# Mutating a minibinder against CD209 antigen-like protein E

Target, CD209 antigen-like protein E from Ovalentaria (possibly a single domain): LLCPTHWRYFKTKCYFVSTVKKNWTESRRACISEGADLVIINNHEEQSFVHGMLHKDQNAWIGLTDSLTEGVWMWVDKTPVTKSYWLPGQPNNYRGQDCGEMVQTDSGGKWNDDGCFSQQLWICEK

Starting design, a 79-residue minibinder: MLKEQIDHFRQKLYPGLPADKLYEILDKFSDKELEKAFEFAEKQYEEFKKYGFSKNPEELQKKAEKEFLEFLEKLLKSR

Predicted starting complex, target first:
Amino acid sequence: LLCPTHWRYFKTKCYFVSTVKKNWTESRRACISEGADLVIINNHEEQSFVHGMLHKDQNAWIGLTDSLTEGVWMWVDKTPVTKSYWLPGQPNNYRGQDCGEMVQTDSGGKWNDDGCFSQQLWICEK
Amino acid sequence: MLKEQIDHFRQKLYPGLPADKLYEILDKFSDKELEKAFEFAEKQYEEFKKYGFSKNPEELQKKAEKEFLEFLEKLLKSR
Repeated sequence: LLCPTHWRYFKTKCYFVSTVKKNWTESRRACISEGADLVIINNHEEQSFVHGMLHKDQNAWIGLTDSLTEGVWMWVDKTPVTKSYWLPGQPNNYRGQDCGEMVQTDSGGKWNDDGCFSQQLWICEK
Repeated sequence: MLKEQIDHFRQKLYPGLPADKLYEILDKFSDKELEKAFEFAEKQYEEFKKYGFSKNPEELQKKAEKEFLEFLEKLLKSR
């Protein structure tokens, strides 16, 4: 098997969408417990695949946060964001901890910044 | 903690509601009432995320703010 049961294969990696909701930190812990981390999105093909894993009424945490390095948006592996898919006008920085999520729009999936405390589905990659 | 989390929703859902006005109301609430206010705002935010990032979110935000303030008023009156 290319991926464990309930994980989906794409371009040499395995991806998982949760069926329960957790805050960002606990979502990340859940990915790590499976030998993975929250998804990192570097290109349009990956953005499209990850968005396609979600139903139209679902949003999900991705591996994006401004809380690992004060005020700086980075992926969970500490790399900077290169190609971005933010909603227009986002991120609209709040004081405190903000994290990135995939949300649904009429034109496809986009990123929104949300309080890391929020309960969301999440997406792992390994 | 809950008050700050509700204020996070305010920034997205109720941009016309000043933070100091929100805190003035929430400071009157018990922890149980804050949990109810949080749950109400959280539910509104989940609905908002489905449609509210469209071209004109203002109508949704205005409606959400009105409904939220009415809910908070009901909590205060039920004491």

The site is a patch of target strands and loops, with acidic and amide side chains bordered by the hydrophobic Leu87 and Phe117. Binder Gln5, His8 and Phe9 from helix 1, with Phe38 from helix 3, gather around target Phe117, while binder His8 and Gln11 meet Tyr94. Binder Lys12 hydrogen bonds to target Gln90, Asn92 and Asn112 and forms a salt bridge with Asp113. On helix 3, binder Tyr45 hydrogen bonds to target Asn112, and binder Lys49 pairs with Glu101 and Asp114. In the following loop, binder Phe53 rests on target Leu87 and Asn112.

All structures and effects on binding are computational judgments from modelled interfaces, not measurements. Each round mutates the working design, the best so far, and is compared with it.

## Round 1

One would expect the variant combining phenylalanine 38 to isoleucine, tyrosine 45 to threonine and glutamate 46 to lysine to bind more weakly than the starting design. It cannot be docked with confidence, so its contacts are unknown. Shortening Phe38 and Tyr45 plausibly withdraws them from target Phe117 and Asn112, respectively, whereas Glu46 only grazes target Gln120.

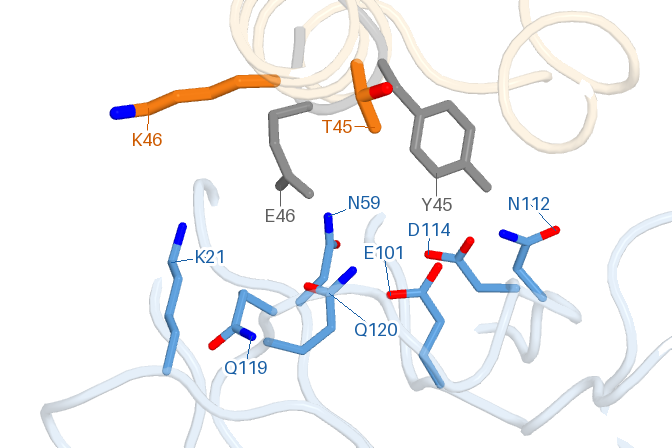
Tyr45 to threonine and Glu46 to lysine, overlaid on the earlier pose near target Asn112, Asp114 and Gln120, with old side chains gray, new ones orange and target residues blue. Throughout, dashed lines are the polar contacts of just the one model drawn; some don't hold up in repeat predictions, and the text doesn't count them.

## Round 2

Proline 15 to lysine yields a binder likely on par with the starting design. The proline, in the loop after helix 1, has no persistent contact, and the lysine merely brushes target Asn92, apparently too lightly to matter. The mutation is not retained.

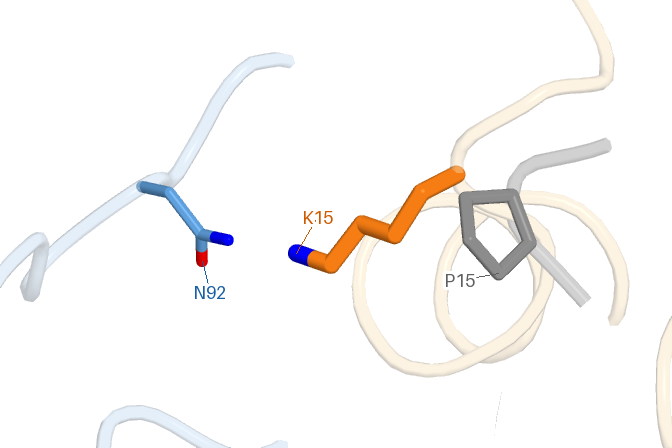
Pro15 to lysine, beside target Asn92.

## Round 3

With histidine 8 to tryptophan, tyrosine 45 to histidine and phenylalanine 53 to methionine, predicted binding improves greatly. Trp8 keeps the histidine's packing on target Gly115 and Phe117, and exchanges Tyr94 for Asn93, Asp113 and Asp114. It hydrogen bonds to Asp98 and, through the backbone, to Asn93, in place of the old bond to Gly115. An indole suits this position, offering both a broad face and an NH donor for a carboxylate.

His45 preserves the hydrogen bond to target Asn112 and adds another to Asp114. Met53 gives up the phenylalanine's packing and only skims target Pro88 and Gln90. Binder Glu46 also gains a hydrogen bond to target Asn59. The contacts point toward Trp8 and His45, but neither is tested alone. All three mutations enter the working design.

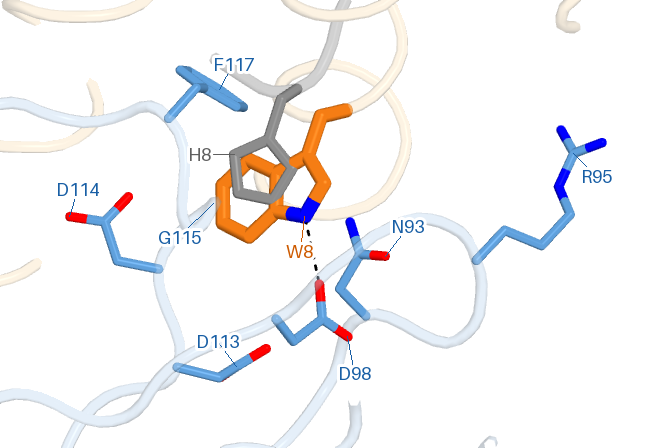
His8 to tryptophan, among target Asn93, Asp98, Asp113, Asp114, Gly115 and Phe117.

## Round 4

Assuming the binder acquires glutamine 11 to threonine, lysine 50 to glutamine and glycine 52 to valine, the complex is predicted to be much less stable. Gln11 now lies against target Asn93 and Arg95, and the shorter threonine holds neither. Positions 50 and 52 lose faint contacts with target Gln104 and Leu87, and binder His45 loses its hydrogen bond to Asn112. A branched valine may also strain a loop that accommodates glycine. The variant is set aside.

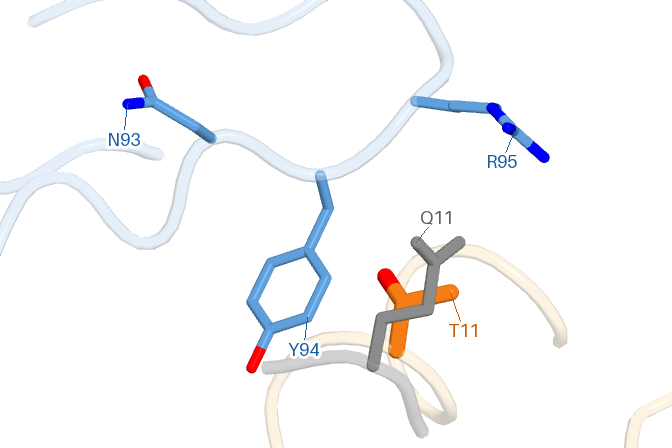
Gln11 to threonine, near target Asn93, Tyr94 and Arg95.

## Round 5

Introducing glutamine 5 to phenylalanine, phenylalanine 9 to leucine and phenylalanine 38 to tryptophan sharply decreases predicted affinity. No reliable complex emerges. All three original side chains touch target Phe117, so enlarging two and shrinking the other may spoil the fit around that ring, despite the hydrophobic replacements.

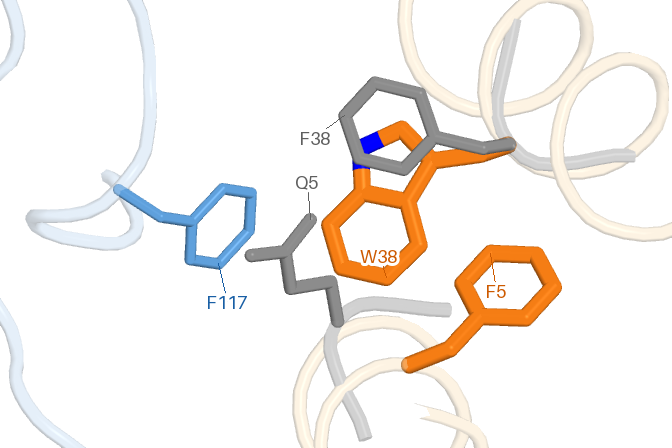
Phe38 to tryptophan and Gln5 to phenylalanine, overlaid on the earlier pose around target Phe117.

## Round 6

Introduced into this binder, phenylalanine 9 to tyrosine is predicted to be neutral for binding. Either ring lies against target Phe117, and the added hydroxyl finds no target partner. Nearby, binder Trp8 and Gln11 trade contacts with target Asn93 for Tyr94, with no evident net benefit. The working design keeps Phe9.

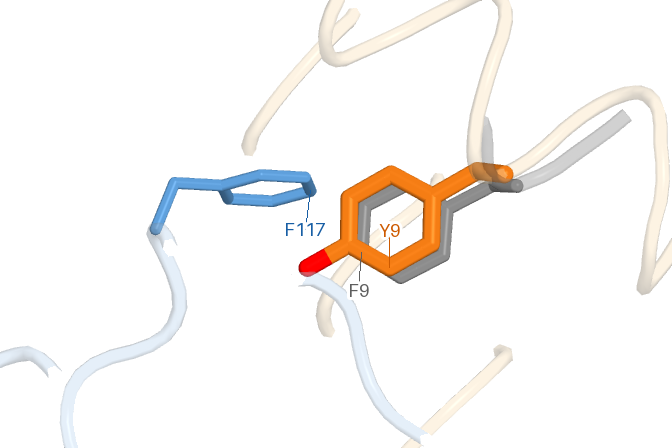
Phe9 to tyrosine, next to target Phe117.

## Round 7

One would expect proline 15 to lysine to make the current working design bind more tightly. This time the lysine lies along target Asn92 and hydrogen bonds to its backbone, a natural role for a long side chain tipped with a donor. Binder Met53 also gains contact with target Thr105. The same mutation is neutral in round 2, so its value seems to depend on the interface established in round 3. Lys15 is carried forward.

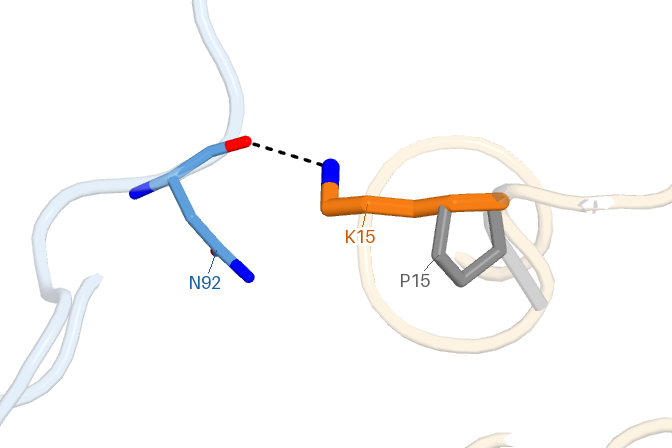
Pro15 to lysine, with target Asn92.

## Round 8

Combining phenylalanine 9 to tyrosine, histidine 45 to tyrosine and glutamate 46 to phenylalanine gives a binder that is likely far weaker. Its placement on the target is uncertain. Since Tyr9 is tolerated in round 6, suspicion falls on helix 3, where bulky rings replace the hydrogen-bond partners of target Asn112, Asp114 and Asn59.

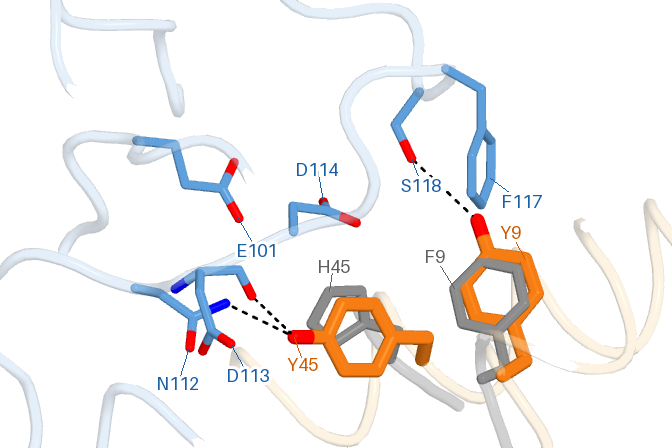
His45 to tyrosine and Phe9 to tyrosine, with target Asn112, Asp114 and Phe117.

## Round 9

With phenylalanine 9 to tryptophan, phenylalanine 48 to tyrosine and lysine 49 to arginine, predicted binding worsens greatly. Trp9 still meets target Phe117 and adds a hydrogen bond to Asp114. Arg49 preserves the salt bridges to target Glu101 and Asp114 and reaches Gln120, but leaves Val103. Tyr48 loses the phenylalanine's contacts with target Leu87 and Gln90.

The binder also shifts, and its Trp8 and Lys12 lose backbone hydrogen bonds to target Asn93 and Asn92. Chemically conservative enlargements can thus add local bonds while apparently disturbing the wider fit. None is kept.

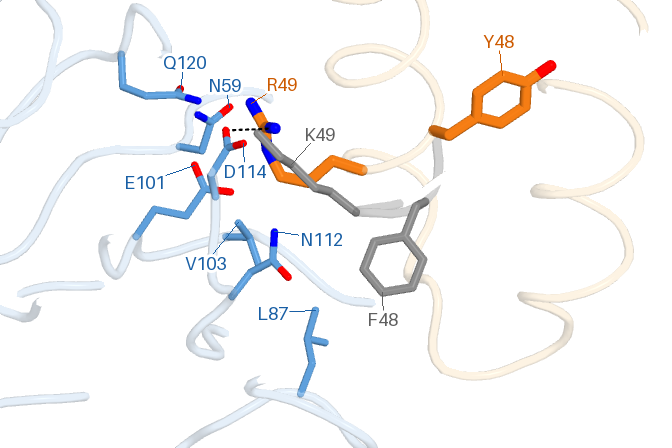
Lys49 to arginine and Phe48 to tyrosine, near target Leu87, Glu101, Val103, Asp114 and Gln120.

## Round 10

If the binder acquires glutamine 11 to valine, lysine 15 to methionine and phenylalanine 48 to histidine, the complex is expected to be far less stable. No trustworthy binding geometry is obtained. Methionine lacks the amine that lysine offers the target Asn92 backbone, valine is shorter than the glutamine against Asn93 and Arg95, and histidine is a more polar neighbor for Leu87. Any of these could contribute.

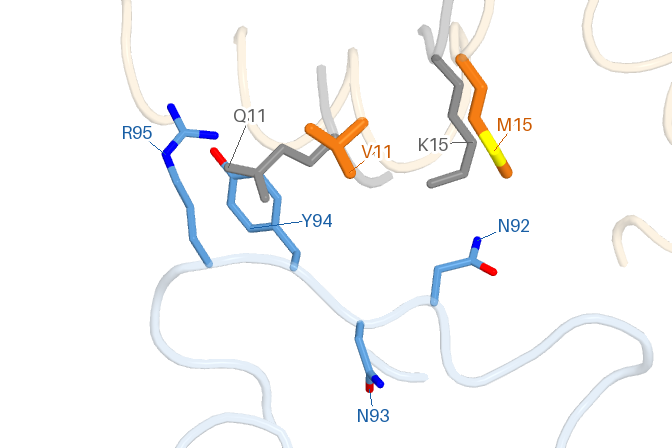
Gln11 to valine and Lys15 to methionine, beside target Asn92, Asn93 and Arg95.

## Round 11

Introducing lysine 12 to arginine, glutamate 46 to methionine and lysine 49 to leucine strongly decreases predicted affinity. The modelled arrangement is too uncertain to interpret. Lys12 sits among target Gln90, Asn92, Asn112 and Asp113, where a broader guanidinium may fit poorly. Leucine cannot reproduce the salt bridges of Lys49 to target Glu101 and Asp114, and methionine is a poor hydrogen-bond partner for Asn59.

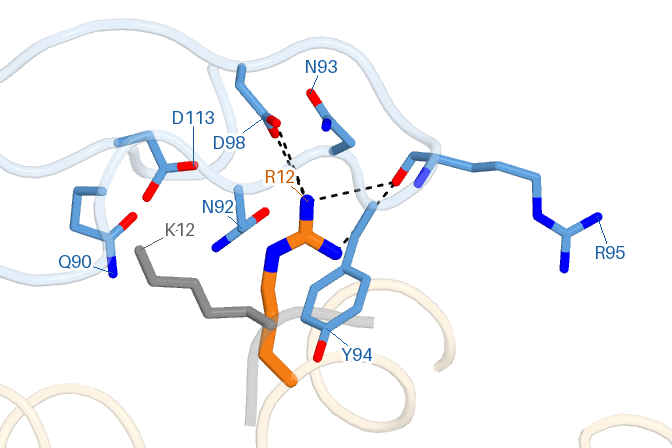
Lys12 to arginine, among target Gln90, Asn92 and Asp113.

## Round 12

Introduced together, tryptophan 8 to histidine, glutamine 11 to tryptophan and lysine 49 to glutamine are a major predicted setback. Again the binder has no dependable placement. Position 8 surrenders the indole spanning target Asn93 to Phe117, and position 49 loses the charge that complements Glu101 and Asp114. A tryptophan one helical turn from position 8 apparently does not compensate.

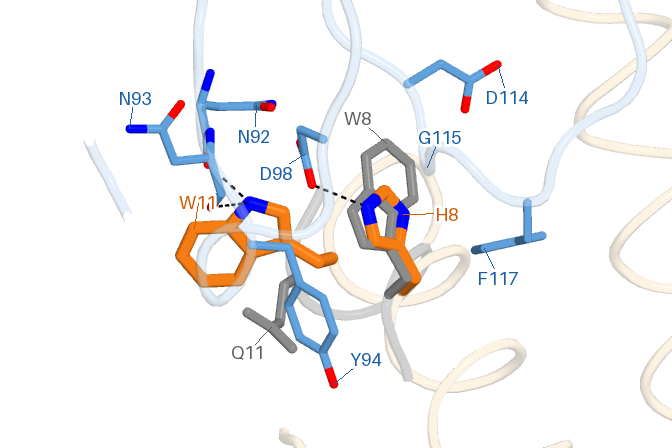
Trp8 to histidine and Gln11 to tryptophan, near target Asn93, Asp98, Gly115 and Phe117.

## Round 13

One would expect the variant with histidine 45 to tyrosine, methionine 53 to phenylalanine and proline 57 to phenylalanine to bind much more weakly. Tyr45 keeps the hydrogen bond to target Asn112 but not that to Asp114. Met53 by now nestles against target Leu87, Pro88, Thr105 and Lys110, whereas the rigid phenylalanine reaches only Leu87. Position 57, on helix 4, stays out of contact. Binder Lys12 and Lys15 also lose backbone-mediated bonds to target Asn92. The result suggests that Trp8 may not account for all of the gain in round 3.

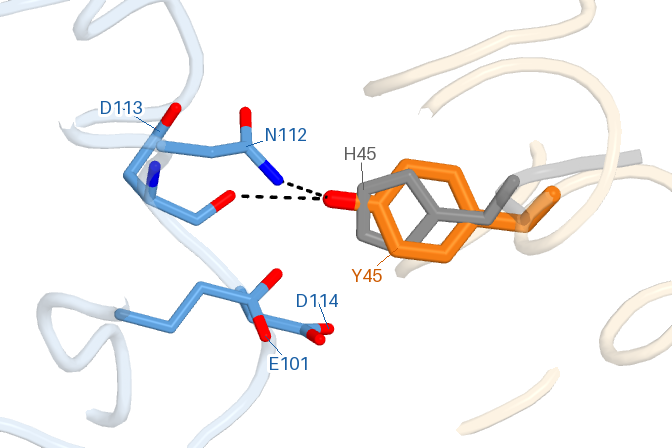
His45 to tyrosine, with target Glu101, Asn112, Asp113 and Asp114.

## Round 14

The combination of glutamine 11 to lysine, histidine 45 to glutamine and phenylalanine 48 to leucine likely binds far more loosely. Gln45 keeps the hydrogen bond to target Asp114 but not that to Asn112, the converse of tyrosine, suggesting that histidine is best shaped to bridge them. Leu48 falls away from target Leu87 and Gln90, and binder Met53 also leaves Leu87. Lys11 makes only glancing contacts and brings a like charge toward target Arg95.

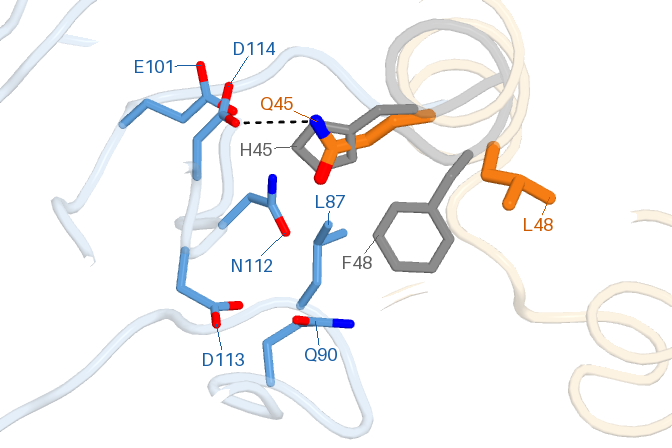
His45 to glutamine and Phe48 to leucine, near target Leu87, Gln90, Asn112 and Asp114.

## Round 15

With glutamine 11 to asparagine, glutamate 46 to phenylalanine and methionine 53 to leucine, predicted binding worsens. Asn11 retains target Arg95 but loses Asn93, and Phe46 cannot make the hydrogen bond to Asn59. Leu53 holds only target Pro88, suggesting that methionine's length and flexibility matter beyond its hydrophobicity. The working design is unchanged.

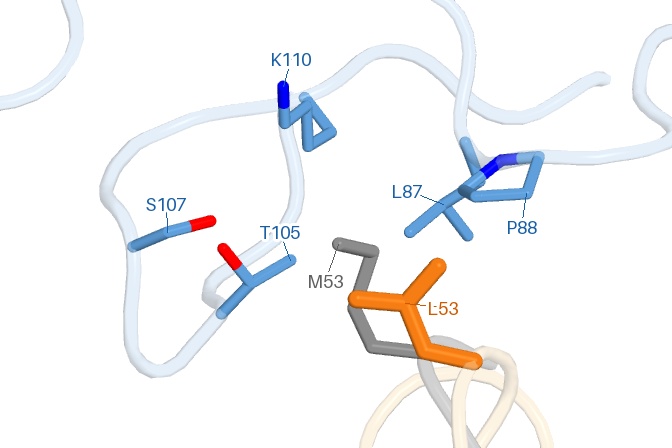
Met53 to leucine, near target Leu87, Pro88, Thr105 and Lys110.

## Round 16

Assuming the binder acquires phenylalanine 9 to tyrosine, glutamine 11 to glycine and proline 57 to lysine, the complex is predicted to be more stable. Tyr9 stays on target Phe117, while Lys57 donates a new hydrogen bond to the target Pro88 backbone, which proline cannot do.

Gly11 gives up the glutamine's packing, yet binder Asp7 gains a salt bridge to target Arg95 and binder Lys12 settles against Asn93. Removing the side chain may let this target loop approach helix 1, although Arg95 also comes near the like-charged binder Arg10, and binder Lys15 loses its packing on Asn92. Given round 6, Gly11 and Lys57 are the likelier contributors, but neither is isolated. All three are carried forward.

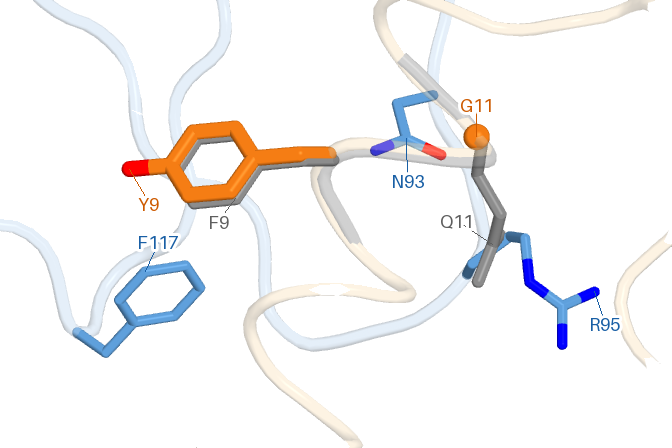
Gln11 to glycine and Phe9 to tyrosine, with target Asn93, Arg95 and Phe117.

## Round 17

Introducing arginine 10 to aspartate, glycine 52 to tyrosine and methionine 53 to isoleucine greatly decreases predicted affinity. Asp10 turns the like-charge pairing with target Arg95 into a salt bridge, and Tyr52 gains contact with Leu87 and Gln90. However, Ile53 loses target Leu87 and Lys110, binder Phe48 leaves Gln90, and binder His45 loses its hydrogen bonds to Asn112 and Asp114. The reshaped loop may displace helix 3, masking any benefit from Asp10. The variant is dropped.

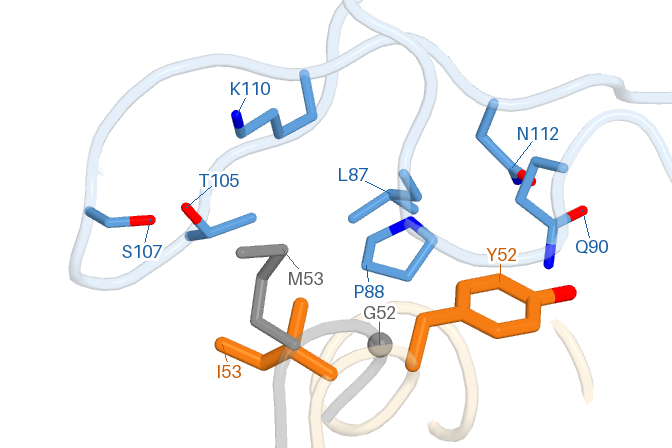
Met53 to isoleucine and Gly52 to tyrosine, near target Leu87, Pro88, Gln90, Thr105 and Lys110.

## Round 18

Introduced into this binder, lysine 32 to glutamate is a neutral change for predicted binding. Neither side chain at this helix 3 position engages the target, consistent with the charge reversal having little effect. Lys32 stays.

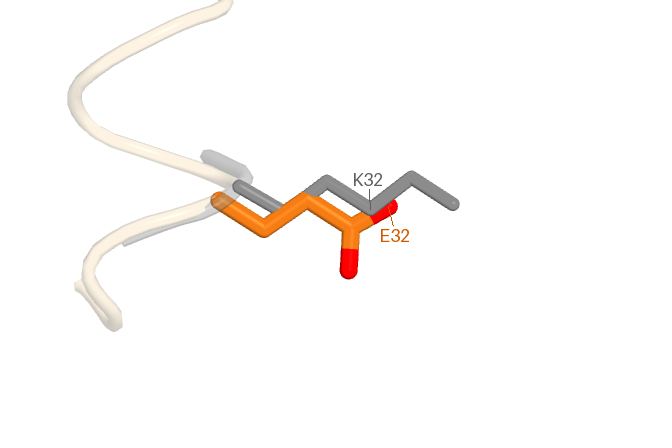
Lys32 to glutamate, with no target residue close enough to be drawn.

## The resulting design

The best design is that of round 16, carrying Trp8, Tyr9, Gly11, Lys15, His45, Met53 and Lys57. Its interface is modelled confidently, and it is predicted to bind far better than the starting design.

Final sequence: MLKEQIDWYRGKLYKGLPADKLYEILDKFSDKELEKAFEFAEKQHEEFKKYGMSKNKEELQKKAEKEFLEFLEKLLKSR

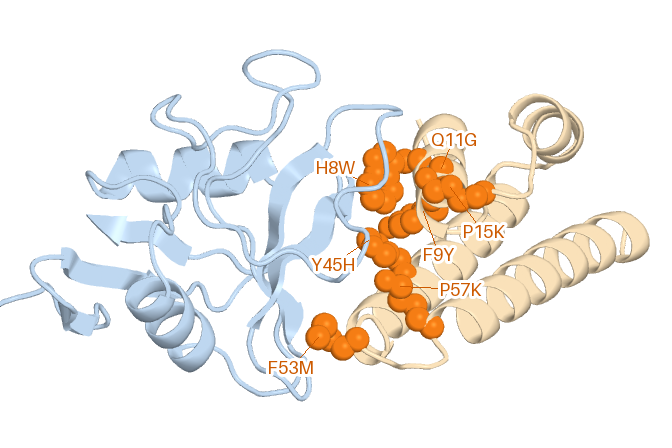
The final complex, with the target pale blue, the binder pale orange and side chains that differ from the start as orange spheres.

## What the target wants from a binder

On helix 1, the predictions favor tryptophan at position 8, spreading from target Asn93 to Phe117 and hydrogen bonding to Asp98. Phenylalanine or tyrosine at 9, with Gln5 and Phe38, completes the enclosure of Phe117. Lys12 serves the polar cluster around target Asp113, while lysines at 15 and 57 reach the target backbone at Asn92 and Pro88. Glycine at 11 accompanies a salt bridge from binder Asp7 to target Arg95.

On helix 3, they favor histidine at 45 to bridge target Asn112 and Asp114, glutamate at 46 for Asn59, phenylalanine at 48 against Gln90, and lysine at 49 for Glu101 and Asp114. The following loop does best with glycine at 52 and a flexible methionine at 53, spanning target Leu87, Pro88, Thr105 and Lys110.

The predictions discourage removing the charge at 49, making 46 hydrophobic, placing branched or aromatic residues at 52 and 53, and remodelling the whole cluster around target Phe117. These preferences rest mostly on combined mutations and remain inferences for any single position. Across the series, new contacts are not favored when they come at the expense of the hydrogen bonds made by binder Trp8, Lys12 and His45.